# Editing a nanobody against a KTSC domain-containing protein

The target is a KTSC domain-containing protein from Pluralibacter: MEIYANKKGTSGVKAYEIEQDSITVYFKNSSVYLYNASHPGSAVVAEMQKLARRGEGLNDYINQHVKADCFVLKR

The starting nanobody, numbered sequentially along its chain: QVQLVESGGGLVQAGGSLRLSCAASGSLSSNYIWGWYRQAPGKQRELVAAINSEGKIVYADSVKGRFTLSRDNAKNTVYLQMNSLKPEDTAVYYCNVYDDRDYWGQGTQVTVSS

Predicted starting complex, target first:
């Protein structure tokens, strides 16, 4: 489980896990979502992986471009 | 179940140093994040530094190069060495473990005077 740097300090993202064609995002409210090639798709996942490693912009990108196109692993 | 006990806060002059400690009681999994957050009056709680179970460490940009996080597995304790302290570092510092859910310490006040 990788630490999200949260360079702005205000993101709701706490941590992430990256696999070849997916990203699991852990939020501060204990919710967990899976994003993969099926939902939202590989191109979007690649952008999410880049933002996660950068440590900023991931939550804004999700809200603007991905929304609820994912799998809920934990409420 | 995890309980966290913080120590080491206090009042210090700008340019000074403090070392915070956080001891955990209970069992951590093989997949956790352990570190420090801080909250100044009227501001949101922000990440200061954290270490994952594999030993990777992340620092907030505002403290990088001045603060050092370390872990002592034998004592089940993390330490935050805070050097070159600034008045802007004044906050309540909270120990946090994320291990399936969040566990929080009570917080320790750090006050940096000019």
């Amino acid at each position: 489980m990788e630490i999200y740097a949260n360079k702005k300090g205000t993101s709701g993202v706490k941590a992430y896990e990256i696999e070849q064609d997916s990203i699991t995002v852990y939020f501060k409210n204990s919710s967990v979502y899976l994003y993969n090639a099926s939902h939202p798709g590989s191109a979007v996942v690649a952008e999410m992986q880049k933002l996660a490693r950068r440590g900023e912009g991931l939550n804004d990108y999700i809200n603007q471009h991905v929304k609820a196109d994912c799998f809920v692993l934990k409420r | 179940q995890v309980q966290l006990v913080e120590s080491g806060g206090g009042l210090v002059q700008a340019g000074g140093s403090l070392r915070l400690s956080c001891a955990a009681s209970g069992s951590l999994s093989s997949n956790y994040i352990w570190g420090w957050y801080r909250q100044a009056p009227g501001k949101q709680r922000e990440l200061v530094a954290a270490i994952n179970s594999e030993g990777k460490i992340v620092y907030a940009d505002s403290v990088k190069g001045r603060f050092t996080l370390s872990r002592d597995n034998a004592k089940n304790t993390v330490y935050l060495q805070m050097n070159s302290l600034k008045p802007e570092d004044t906050a309540v510092y909270y120990c946090n473990v994320y291990d399936d859910r969040d566990y929080w310490g009570q917080g320790t006040q750090v006050t940096v005077s000019s």

All structures and binding effects here are computational predictions, and none should be taken as an experimental result.

1. What happens when the binder's CDR2 takes three aromatic side chains, through A50W, K56F and V58Y? The variant ranks worse than the starting design, which remains the incumbent. Originally, A50 grazes the target's I3, K56 forms a salt bridge with its E2, and V58 rests against its I3 and A5. The variant cannot be placed reliably, so crowding and the loss of a charge pair are only possible explanations.

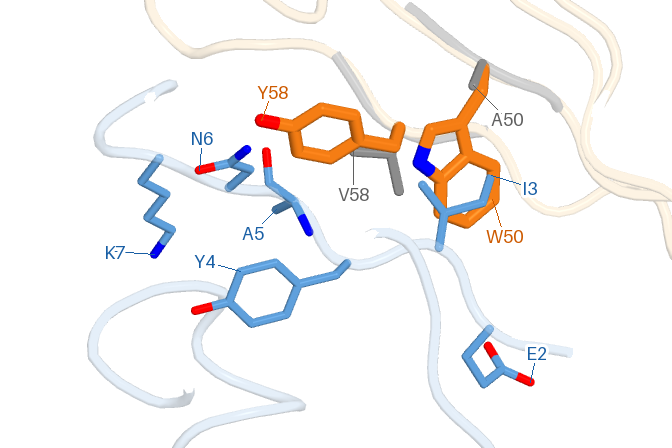
V58Y and A50W are overlaid on the earlier pose near target residues E2, I3 and A5, with old side chains gray, new ones orange and the target's residues blue. Throughout, dashed lines are the polar contacts of just the one model drawn; only those that persist from model to model count as bonds in the text.

2. How does V58Y fare alone? It scores below the incumbent and is dropped. Valine offers a compact nonpolar surface to the target's I3 and A5, while the tyrosine variant has no dependable binding pose. The larger ring may be hard to accommodate among its present neighbours.

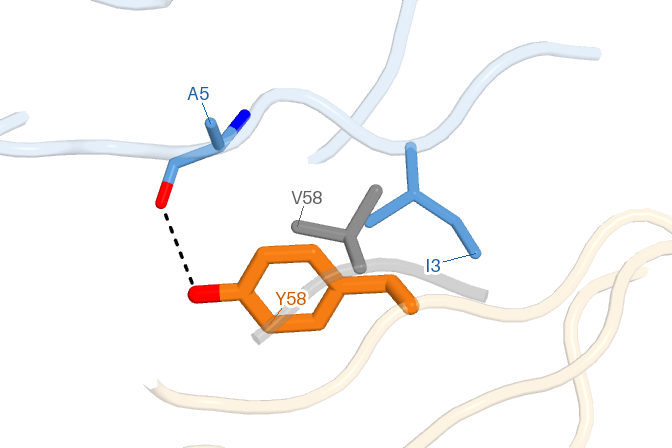
V58Y is shown with target residues I3 and A5.

3. Does Y32W, in CDR1, make a difference? The ranking is essentially unchanged, and the incumbent stays. Neither ring keeps a steady contact with the target, so the extra aromatic surface apparently has little to act on.

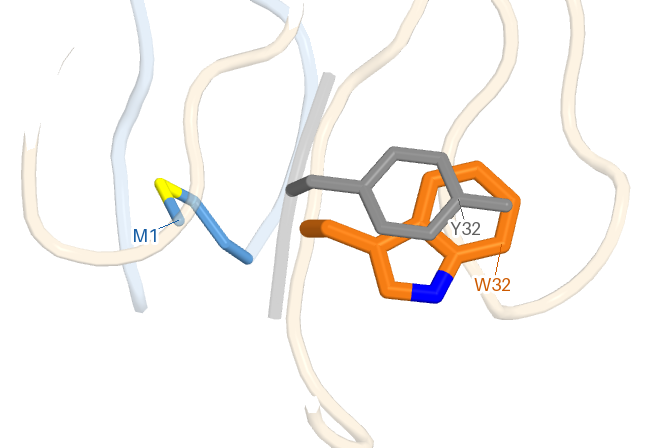
Y32W is shown with target residue M1.

4. What if N31K accompanies Y32W? Predicted affinity is higher, and this pair gives the new incumbent. N31 lay against the target's M1 and hydrogen-bonded to its backbone, whereas the longer, positive lysine reaches the target's E17 and forms a salt bridge. W32 only brushes the target's M1. Since Y32W alone made no difference, the lysine is the likely source of the gain.

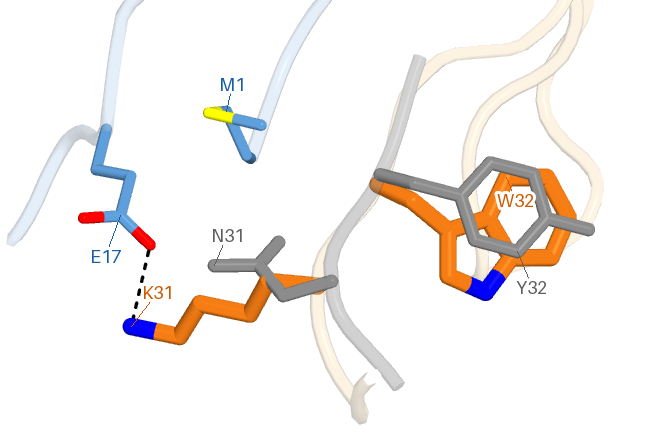
N31K and Y32W are shown with target residues M1 and E17.

5. How does V58Y do alongside two CDR3 edits, Y98W and D102E? The combination ranks far worse and is discarded. In the incumbent, V58 covers the target's I3 and A5, Y98 lies against its M1, K14 and Y26, and D102 pairs with its K14. All three replacements are larger, but without a trustworthy pose for the variant, the contacts cannot show which is responsible.

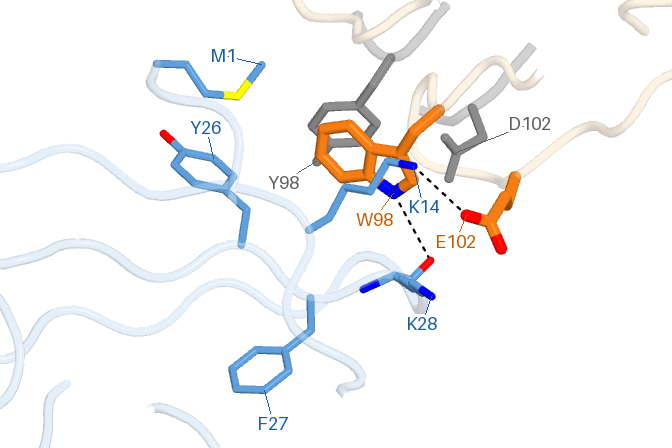
Y98W and D102E are shown with target residues M1, K14, Y26, F27 and K28.

6. What comes of combining D102E with A50G and N52T in CDR2? This variant scores above the incumbent and replaces it. Glycine gives up most of alanine's contact with the target's I3. T52 still touches that isoleucine but lacks asparagine's hydrogen bond to the target's M1 backbone, to which the binder's E54 now bonds. The longer E102 keeps the salt bridge to the target's K14 and also lies along its K14 and K28. Elsewhere, the binder's K31 gains a hydrogen bond to the target's Y26, and E54 is no longer near the like charge of the target's E2. The interface seems to resettle, and no single edit can claim the credit.

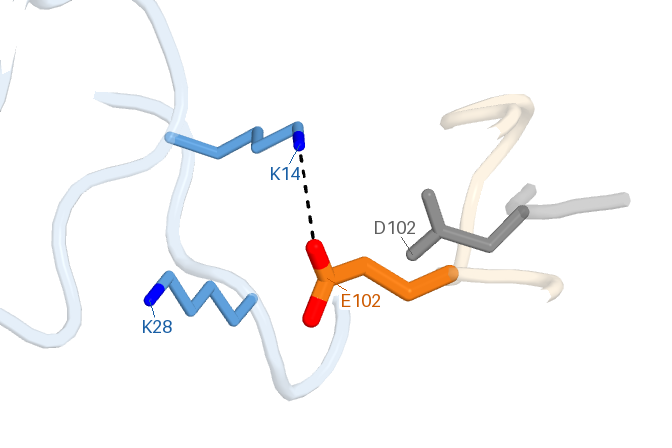
D102E is shown with target residues K14 and K28.

7. Can CDR1 take a second lysine, through I33K? The edit is predicted to destabilize the complex severely, so I33 stays. Isoleucine nestles against the target's M1 and I3, both nonpolar. No reliable pose emerges with lysine, plausibly because a charge is costly to bury against that patch.

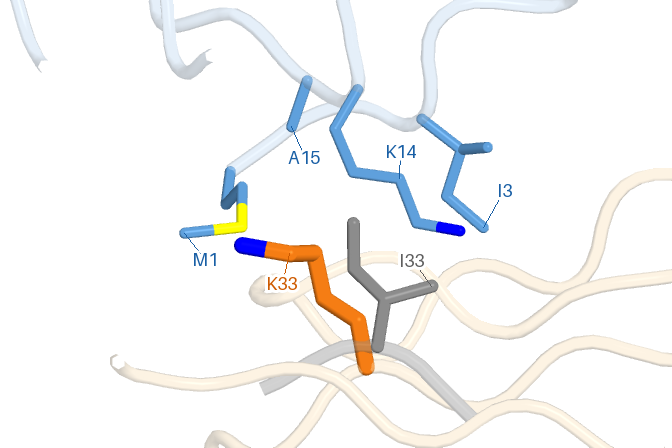
I33K is overlaid on the earlier pose near target residues M1, I3, K14 and A15.

8. What does Y98I do in CDR3? Predicted affinity is much lower, and the incumbent holds. Tyrosine spreads across the target's K14, Y26 and K28 and hydrogen-bonds to the backbone of its F27. The isoleucine variant's placement is uncertain, but a short, branched side chain offers neither a broad face nor a hydrogen-bonding group, which may explain the loss.

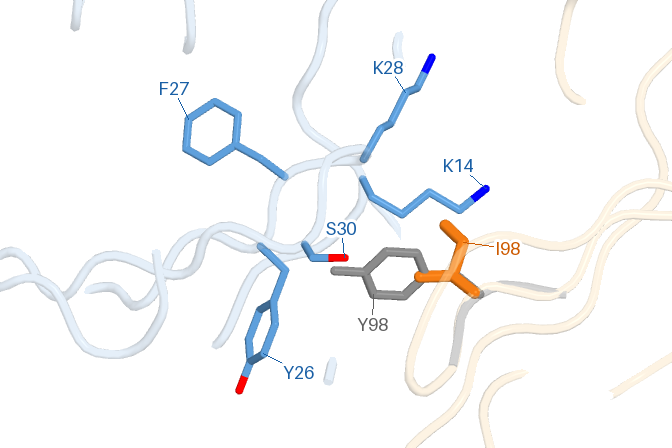
Y98I is overlaid on the earlier pose near target residues K14, Y26, F27, K28 and S30.

9. Where do K31I, G50A and Y98W together leave the design? It falls far below the incumbent, and none of the edits is kept. I31 retains contact with the target's M1 but loses lysine's salt bridge to E17 and hydrogen bond to Y26. A50, like glycine, only skims the target's I3. W98 keeps tyrosine's contacts and adds a hydrogen bond to the target's K28 backbone. Losing the polar links at position 31 is the most visible explanation, though that edit is not tested alone.

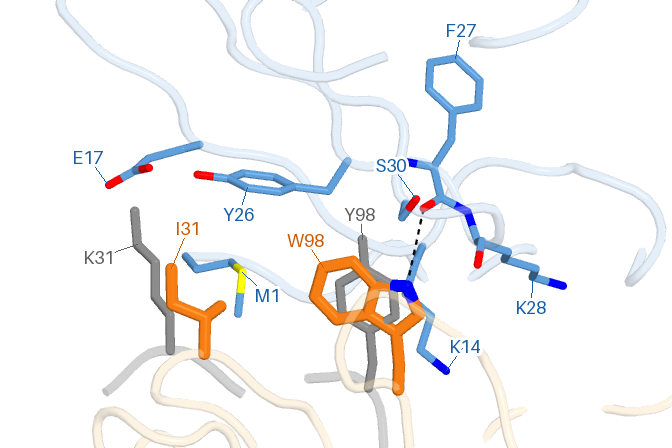
Y98W and K31I are shown with target residues M1, K14, E17, Y26, F27 and K28.

10. And if V58Y and Y98W are made on the present incumbent? The pair ranks better and is carried forward. Y58 spans the target's I3 and A5, where valine had come to touch only I3. W98 preserves tyrosine's contacts, including the hydrogen bond to the target's F27 backbone, and extends to its M1. The binder's K31 also settles against the target's Y26, and I33 against its K14. This design differs from the variant of round 5 only by A50G and N52T, so those CDR2 edits apparently let the larger side chains fit, perhaps by making room for Y58.

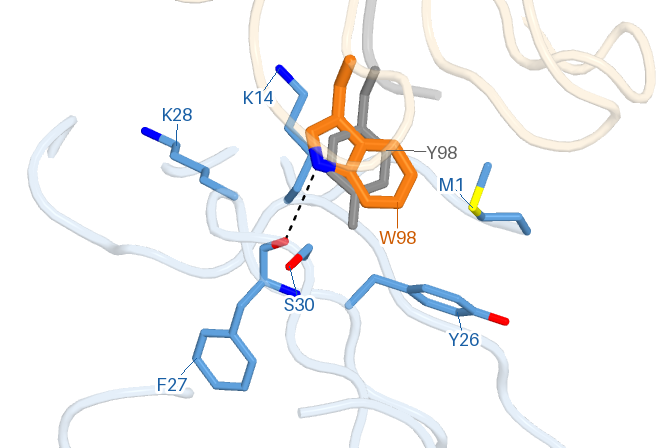
Y98W is shown with target residues M1, K14, Y26, F27, K28 and S30.

11. How does CDR2 respond to E54M and Y58L? The variant scores far below the incumbent and is set aside. E54 touches the target's M1, although it sits near the like charge of the target's E17. Methionine removes that charge but makes no lasting contact. L58 still meets the target's I3 and A5, with a smaller side chain. The binder also loses K31's contact with the target's Y26 and D100's backbone hydrogen bond to its S30, suggesting a shift that reaches beyond CDR2.

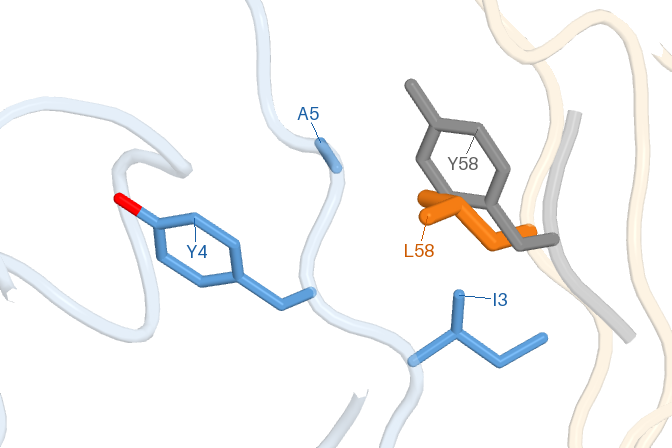
Y58L is shown with target residues I3, Y4 and A5.

12. What is the effect of E54L with W98E? Together they are predicted to destabilize the complex greatly, and both are rejected. E54 had touched the target's M1, and W98 had covered its M1, K14, Y26 and K28. Glutamate might seem a match for those lysines, but the variant has no convincing pose. As round 8 also suggests, this surface probably needs a ring, although E54L may share the blame.

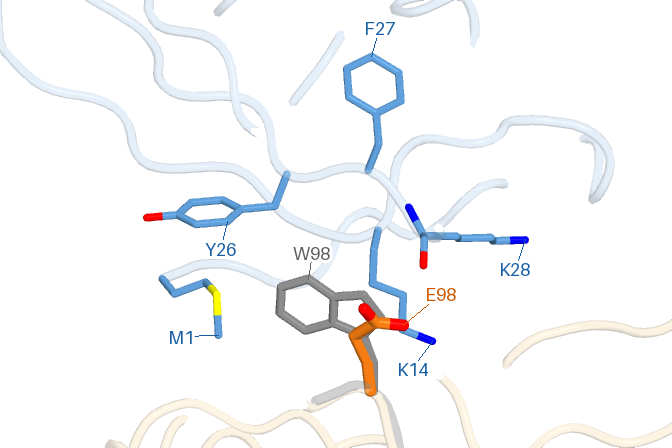
W98E is overlaid on the earlier pose near target residues M1, K14, Y26, F27 and K28.

13. What follows from an edit in each loop, with W32L, E54Q and D100S? Predicted affinity drops sharply, leaving the incumbent in place. L32 loses tryptophan's faint contact with the target's M1, while Q54 sheds the negative charge and hydrogen-bonds to that residue's backbone. S100 keeps the backbone link to the target's S30 but trades a salt bridge with its K74 for a hydrogen bond. The binder's K31 also loses its salt bridge to the target's E17, and W98 its bond to the F27 backbone. Weaker charge pairing is a reasonable explanation, though the edits cannot be separated.

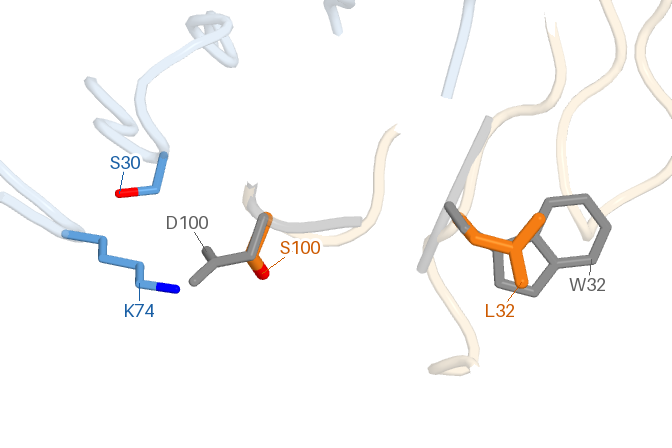
D100S and W32L are shown with target residues S30 and K74.

14. How do K56Y, Y58S and E102D compare with the incumbent? They rank worse and are not kept. Y56 gives up lysine's salt bridge to the target's E2 and just grazes its M1. The small S58 leaves the target's A5 and scarcely reaches I3. D102 still pairs with the target's K14 but no longer touches its K28, and the binder's W98 loses its contacts with K28 and the F27 backbone. Each edit gives something up, so the cost may be shared.

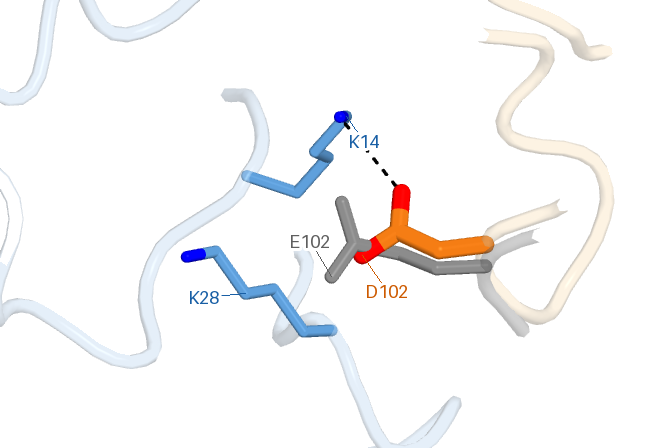
E102D is shown with target residues K14 and K28.

15. Does the single CDR1 edit W34M matter? It is predicted to stabilize the complex, and the variant becomes the incumbent. Neither tryptophan nor methionine holds a contact with the target, so the contacts do not explain the gain. An effect on how the loop is supported from within the nanobody is possible, but conjectural.

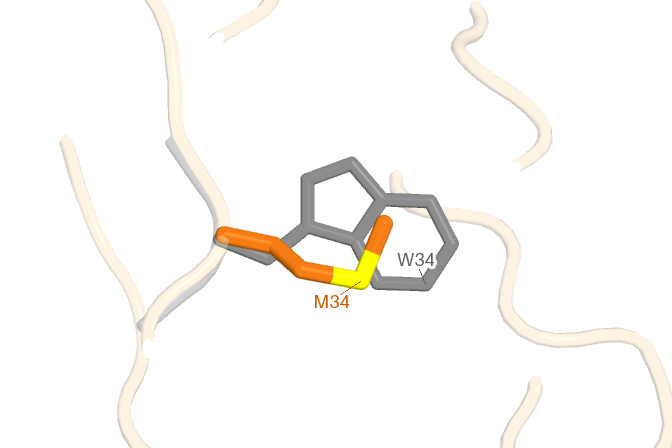
W34M is shown with no target residue close enough to be drawn.

16. What happens with I33A, Y58A and N96T? The variant ranks far worse, so the incumbent is retained. I33 had contacted the target's M1, I3 and K14, Y58 had covered its I3 and A5, and N96 in CDR3 had hydrogen-bonded to its K14. The new pose is too uncertain to read. The alanines presumably remove much of the nonpolar contact, and threonine may not reproduce the hydrogen bond.

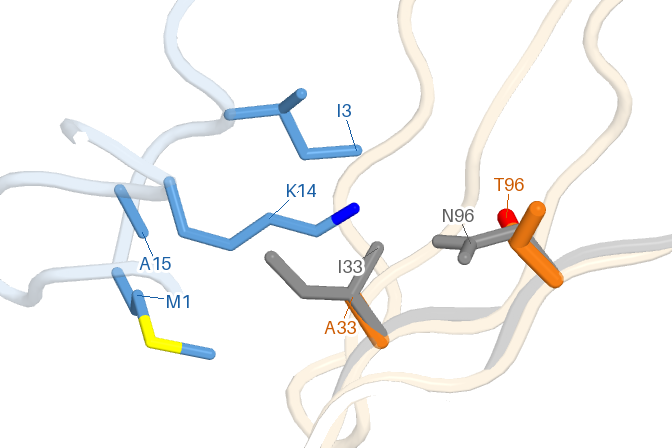
I33A and N96T are overlaid on the earlier pose near target residues M1, I3, K14 and A15.

17. How does the design fare with I33D, D100N and R101G? It scores far below the incumbent, which stands. Aspartate replaces the isoleucine beside the target's nonpolar M1 and I3, asparagine removes the charge that paired with its K74, and glycine replaces an arginine that only brushed its K28. No credible pose is available to separate these effects, but the result fits round 7 in suggesting that position 33 is a poor place for a charge.

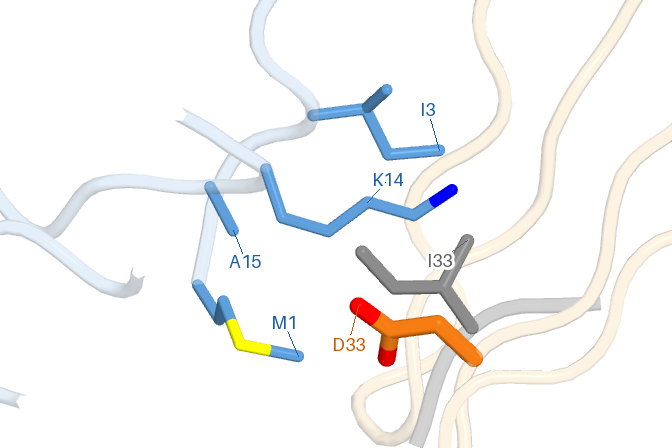
I33D is overlaid on the earlier pose near target residues M1, I3, K14 and A15.

The best design overall comes from round 15 and carries N31K, Y32W, W34M, A50G, N52T, V58Y, Y98W and D102E. It ranks far better than the start, and its interface is predicted with confidence.

Its sequence is: QVQLVESGGGLVQAGGSLRLSCAASGSLSSKWIMGWYRQAPGKQRELVAGITSEGKIYYADSVKGRFTLSRDNAKNTVYLQMNSLKPEDTAVYYCNVWDDREYWGQGTQVTVSS

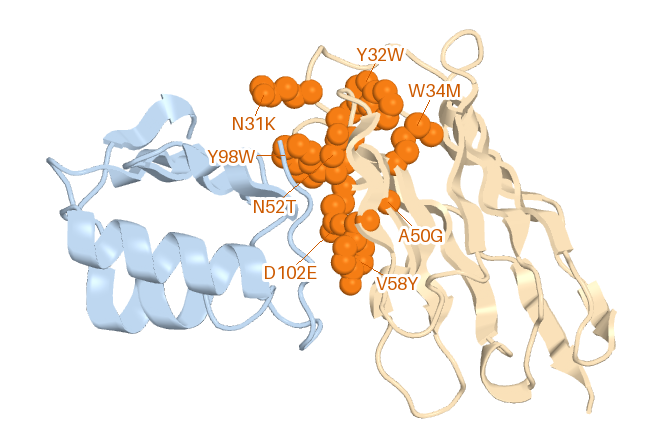
The whole final complex is shown with the target pale blue, the binder pale orange and the side chains that differ from the start as orange spheres.

What, then, does this target want from a binder? The predictions favor nonpolar cover for its M1, I3 and A5, supplied by the binder's I33, T52 and Y58. They also favor a broad aromatic side chain at binder position 98, lying across the target's K14, Y26 and K28 and hydrogen-bonding to the nearby backbone. The Y58 and W98 pair helps only with G50 and T52 in place, and M34 is preferred for reasons the contacts do not reveal.

Around these contacts, the predictions favor complementary charges: the binder's K31 and K56 for the target's E17 and E2, and its D100 and E102 for the target's K74 and K14. The binder's N96 and framework Y37 also hydrogen-bond to that K14. They argue against a charge at binder position 33, a nonaromatic residue at 98, and added bulk in CDR2 without room for it. Variants that remove a salt bridge, shrink Y58 or replace E54 all rank worse too, although each carries other edits, so these are cautions rather than isolated effects.